# Redesigning a minibinder for an SRPBCC domain-containing protein

The target was an SRPBCC domain-containing protein from *Phenylobacterium* sp.

Target sequence: MAESGIHCEPLRRNGAYLKGVMTLHTPHAPDAVWAALTEPEHLVNWLAPGEIELRPGGAVRLDFQHSGVVIDSQVLRLNPPTTLSYSWSRPGEPLRPIDWTLVADGEEGSPLTLCVQVPGSEDAARACAGWAAHLEMLAACLEGVPVKFPFETFQARRAAYAAGHALSG

Starting binder: MKYNYSIEPKEFEKFLKDLDFKILEDEDGFYILAKVEKNKETGEETIKPLGKDGEPQKQKSYEEVQLALAVVLI

The two are predicted to dock like this:
Amino acid sequence: MAESGIHCEPLRRNGAYLKGVMTLHTPHAPDAVWAALTEPEHLVNWLAPGEIELRPGGAVRLDFQHSGVVIDSQVLRLNPPTTLSYSWSRPGEPLRPIDWTLVADGEEGSPLTLCVQVPGSEDAARACAGWAAHLEMLAACLEGVPVKFPFETFQARRAAYAAGHALSG
Amino acid sequence: MKYNYSIEPKEFEKFLKDLDFKILEDEDGFYILAKVEKNKETGEETIKPLGKDGEPQKQKSYEEVQLALAVVLI
């Protein structure tokens, strides 16, 4: 039986940022994966209520009502169904790019890569472990069985990121 | 079959402590997620309720705290 899996690369410095790269390996078709990244009825099941206007400079508004967090930014890059980038920013915050890349013609599923850039003054290990946990929720969403945030796997990945030297490539 | 990543309350509070968070409870029974900040030089801890403009964000349930935490992590 084929199962989804998430591979996380060690954090790497990129100027003033720390960069995390992670890949979800999924058997689902590229169009289904793209829909889950972009459509409000799917976003609510693994990320947040809100919407993304799929055009250059389109509005990105994700409202995490219970936390009081609002992401309010713009599409930075877009090439459907393979590329979507926007900033993980609250109003007035500095740029925190996230970059989605989907392999549309993969022979064994549709690998989805997320690149997260976190300012070096912030806790990149926590942020990237949090994103990997949300990718696990995305994988469940694609299976039609949404799940809650996976705190145990988050904890394990956060520890792996913090240990750093074993994962540096 | 369902995928369910539920976590027991005792284990969740241990998890929060490991992340330097804690749950406060107000007089009305609402929960408030708070960050624990530790001074590296003195070891002194300061409890900072999460919210806007000094107003703590109140949560009605354990599930709402978990949702709030998931977002605050990223």

All structures here were predicted, and the binding outcomes were computed from them rather than measured.

## Q59R

The complex with the binder bearing Q59R was predicted to be looser than with the starting design, which remained the baseline. Like the glutamine it replaced in this binder loop, arginine touched the target's His66 and hydrogen-bonded to its backbone. However, the binder's Glu64 and Leu67 both lost contact with His66, suggesting that the longer side chain disturbed its neighbors.

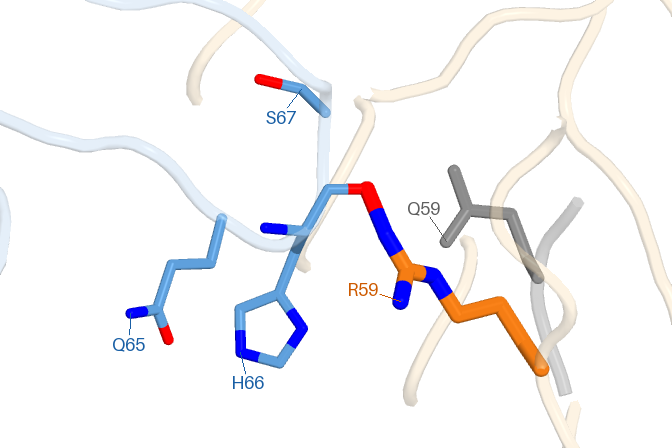
Q59R beside the target's Gln65, His66 and Ser67, with the old side chain in gray, the new one in orange and target residues in blue. These views use one predicted model apiece and draw its polar contacts as dashes; a bond that most other predictions lack is treated as absent in the text.

## V72Y

With V72Y applied, predicted binding went up. Valine, in the binder's second helix, had only grazed the target's Arg126. Tyrosine lay against Ser67 and Val69 in a target loop and hydrogen-bonded to the Ser67 backbone. Its broad ring and polar tip apparently outweighed losses elsewhere, including backbone hydrogen bonds to the target's His134 and Trp88. This design became the baseline.

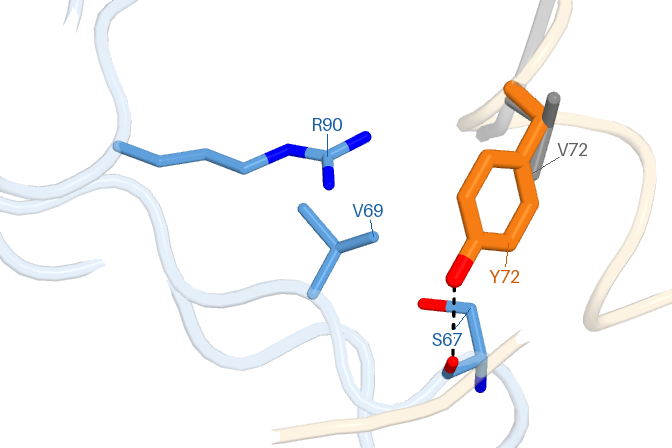
V72Y with the target's Ser67, Val69 and Arg90.

## E64N

The computed effect of E64N was neutral, and the change was dropped. Asparagine rested against the target's His66 as glutamate had, so this second-helix position did not seem to need a negative charge.

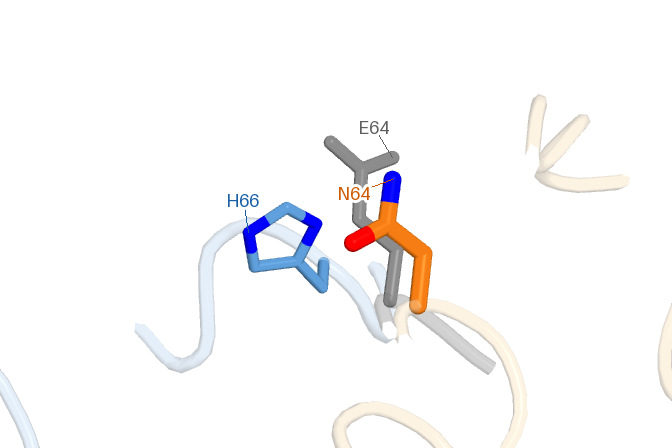
E64N next to the target's His66.

## L73F

L73F was worth a look because it severely impaired predicted binding. Near the binder's tip, leucine had touched the target's Arg126, Phe149 and Phe154. Phenylalanine kept these partners and added Phe151, but lost a backbone hydrogen bond to Arg126. The rigid ring may have fitted this aromatic patch poorly despite touching more of it. Leucine stayed.

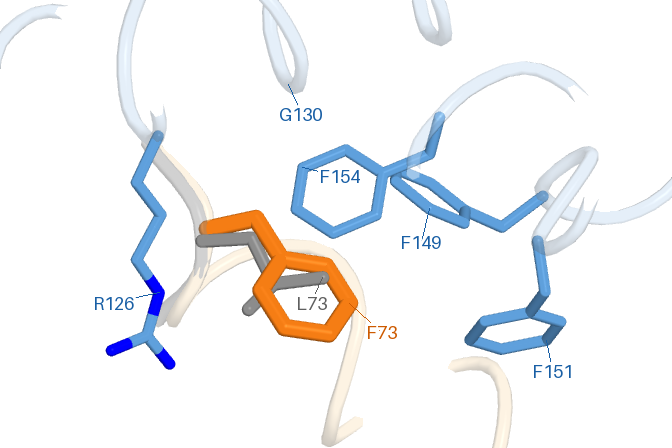
L73F among the target's Arg126, Phe149, Phe151 and Phe154.

## A70Y

The prediction for A70Y showed essentially no effect on binding. In the binder's second helix, alanine and tyrosine both leaned on the target's Phe149. The much larger side chain found no new partner, and the baseline stood.

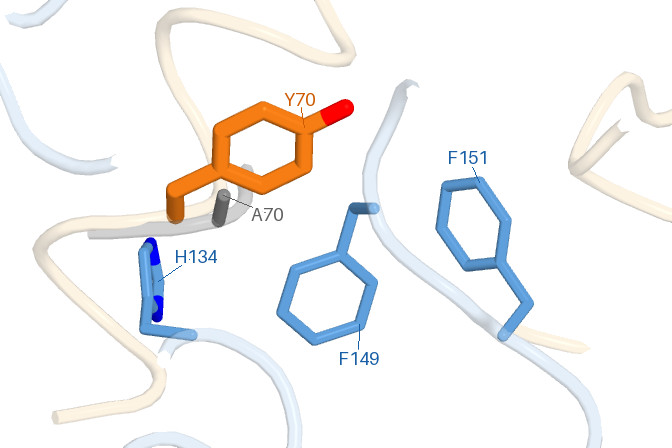
A70Y with the target's His134, Phe149 and Phe151.

## G51D

The complex bearing G51D was modelled as looser than the baseline, so the change was discarded. Glycine had brushed the target's Ser67, whereas aspartate made no lasting contact, and the binder's Gln57 also came away from Ser67. Glycine permits backbone shapes that other residues resist, which this binder loop may have needed.

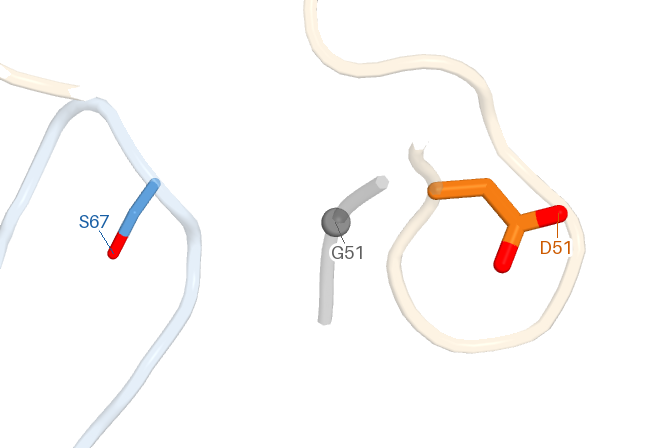
G51D near the target's Ser67.

## Y72L

When Y72L was applied, expected binding went down. Leucine still touched the target's Ser67, but gave up the hydrogen bond to its backbone and the contact with Val69. Both valine and leucine had now fared worse than tyrosine, suggesting that a hydrophobic side chain alone was not enough. Tyrosine was retained.

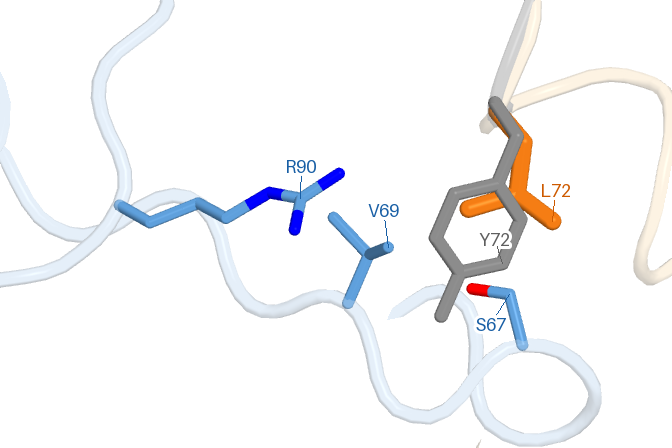
Y72L with the target's Ser67, Val69 and Arg90.

## F12L

The effect of F12L on predicted binding was neutral. Phenylalanine in the binder's first helix had met the target's Phe151, while leucine had no consistent partner. That aromatic contact appeared dispensable, but removing it brought no gain, and the baseline was kept.

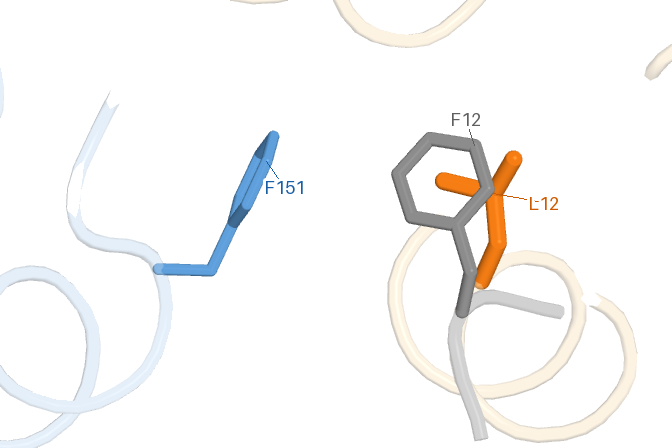
F12L near the target's Phe151.

## A68Q

A68Q was of interest because it hardly moved computed binding. Alanine in the second helix had touched the target's His66 and Ser67, and glutamine kept only Ser67. The binder's Val71 regained a contact with that serine, perhaps compensating. The change was not carried forward.

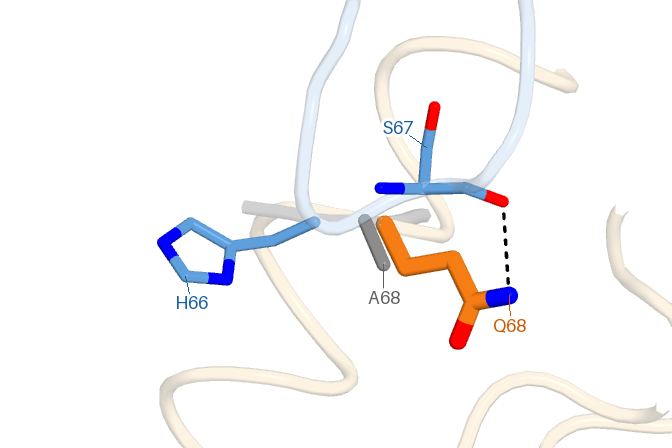
A68Q beside the target's His66 and Ser67.

## L19N

For L19N, the predicted effect on binding was favorable. Leucine in the binder's first helix had rested against Phe154 and Arg158 on a target helix. Asparagine instead hydrogen-bonded to the target's Gln155 and Arg158. An amide can both donate and accept hydrogen bonds, which probably suited this polar edge of the aromatic patch. L19N joined V72Y in the baseline.

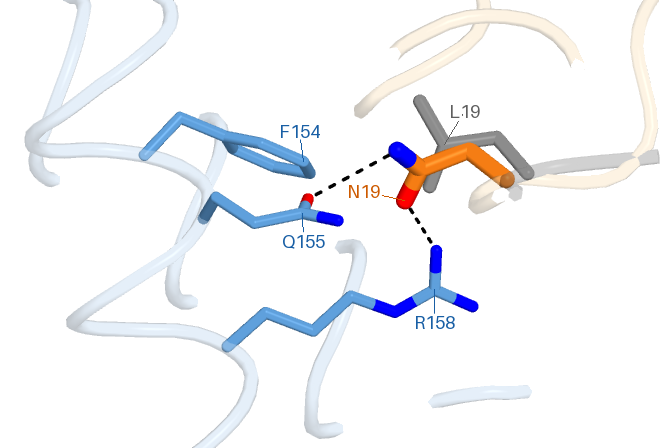
L19N with the target's Phe154, Gln155 and Arg158.

## A70Q

The complex bearing A70Q was predicted to be tighter than the baseline. Glutamine preserved alanine's contact with the target's Phe149 and also reached His134. Tyrosine had added no such contact on the earlier baseline, so flexible reach seemed more useful than bulk. A70Q was carried forward with V72Y and L19N.

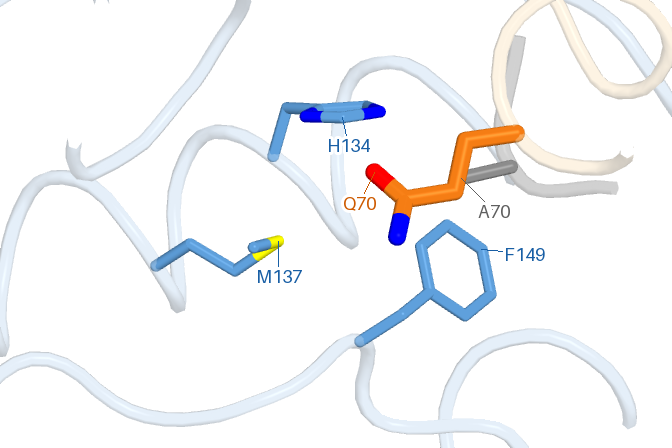
A70Q with the target's His134, Met137 and Phe149.

## K40Q

With K40Q applied, modelled binding stayed flat. Neither lysine nor glutamine in this binder loop engaged the target consistently, which likely explained why removing the charge mattered little. The baseline was unchanged.

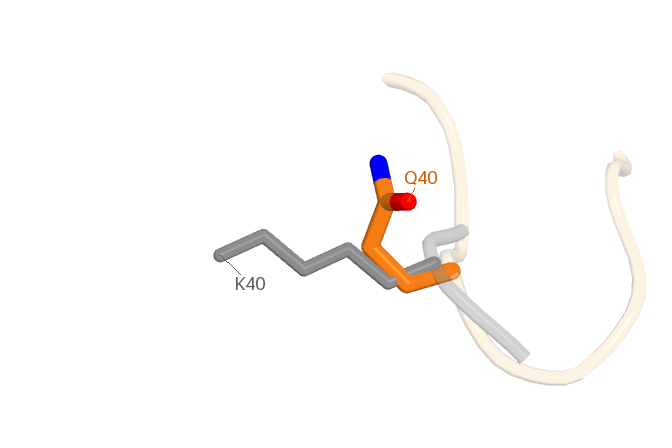
K40Q, with no target residue close enough to draw.

## Q59Y

The computed effect of Q59Y was detrimental, and glutamine stayed. Tyrosine maintained the contact and backbone hydrogen bond with the target's His66. Yet the binder's Glu64 parted from His66, as it had with Q59R, and the binder's Tyr72 lost its hydrogen bond to the target's Ser67. Again, a larger residue here seemed to unsettle nearby contacts.

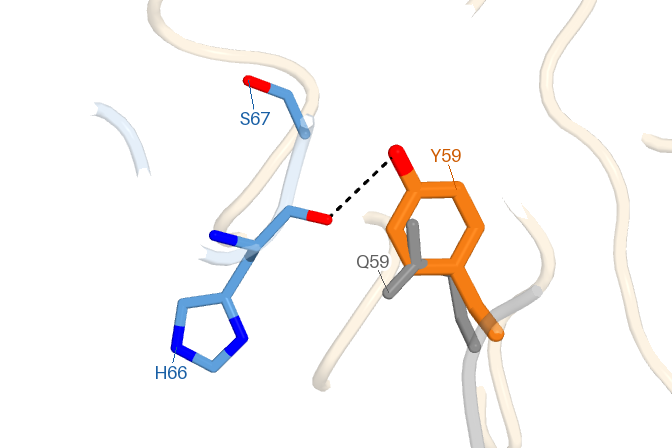
Q59Y beside the target's His66 and Ser67.

## D53S

D53S was informative in that it left predicted binding about where it was. This binder loop position had no stable target contact as either aspartate or serine, and the change was set aside.

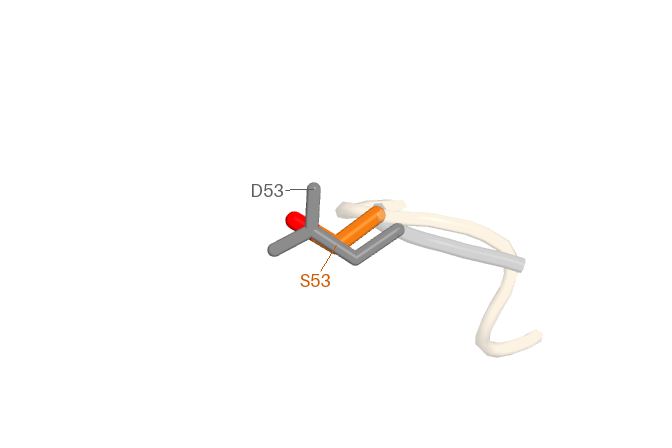
D53S, with no target residue near enough to show.

## K35L

The prediction for K35L came back neutral. Lysine, on the binder's second strand, had placed a positive charge near the target's positive Arg126, which leucine merely skimmed. Removing like charges can help, but any repulsion here was apparently weak. Lysine remained.

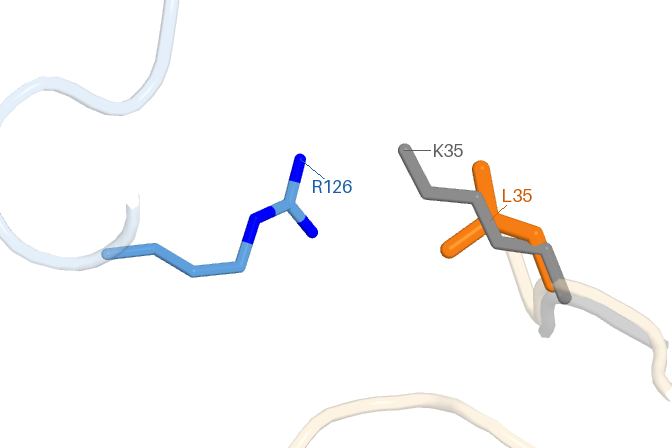
K35L near the target's Arg126.

## L67Q

The complex bearing L67Q was expected to be about as tight as the baseline. Glutamine in the second helix kept leucine's contact with the target's His66 and added a hydrogen bond to it. That bond may only have repaid the cost of taking a polar group out of water. The change was not kept.

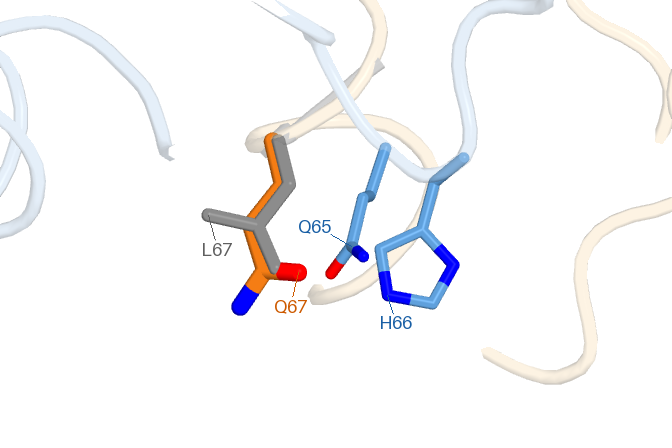
L67Q beside the target's Gln65 and His66.

## The final design: L19N, A70Q and V72Y

The best design combined L19N, A70Q and V72Y. Its predicted binding was far better than that of the starting binder, and its interface was modelled with confidence.

Final binder: MKYNYSIEPKEFEKFLKDNDFKILEDEDGFYILAKVEKNKETGEETIKPLGKDGEPQKQKSYEEVQLALQVYLI

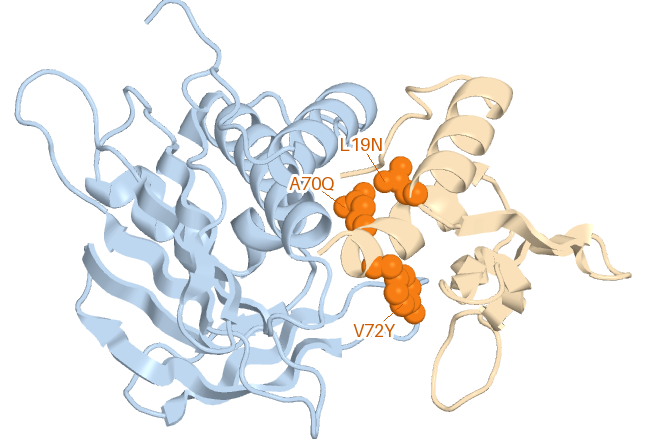
The final complex, with the target in pale blue, the binder in pale orange and side chains that differ from the start as orange spheres.

## What this target wants from a binder

The predictions favored an interface built largely on the binder's second helix and tip. Val71 met the target's Phe64 and Val69, Leu73 met Arg126, Phe149 and Phe154, and Ile74 met Trp88, Gly130, Trp131 and His134, although positions 71 and 74 were never varied. From the first helix, the binder's Phe15, also untested, covered the target's Phe151 and Phe154.

Around those hydrophobic contacts, the models preferred side chains with polar ends: tyrosine at binder position 72 for the target's Ser67 and Val69, glutamine at 70 to span His134 and Phe149, and asparagine at 19 to hydrogen-bond with Gln155 and Arg158.

The predictions argued against phenylalanine at binder position 73 above all, and also against arginine or tyrosine in place of Gln59, aspartate in place of Gly51, and valine or leucine at 72. Removing the charge at 35, 40, 53 or 64 made little computed difference, and an extra contact or hydrogen bond did not guarantee a predicted gain.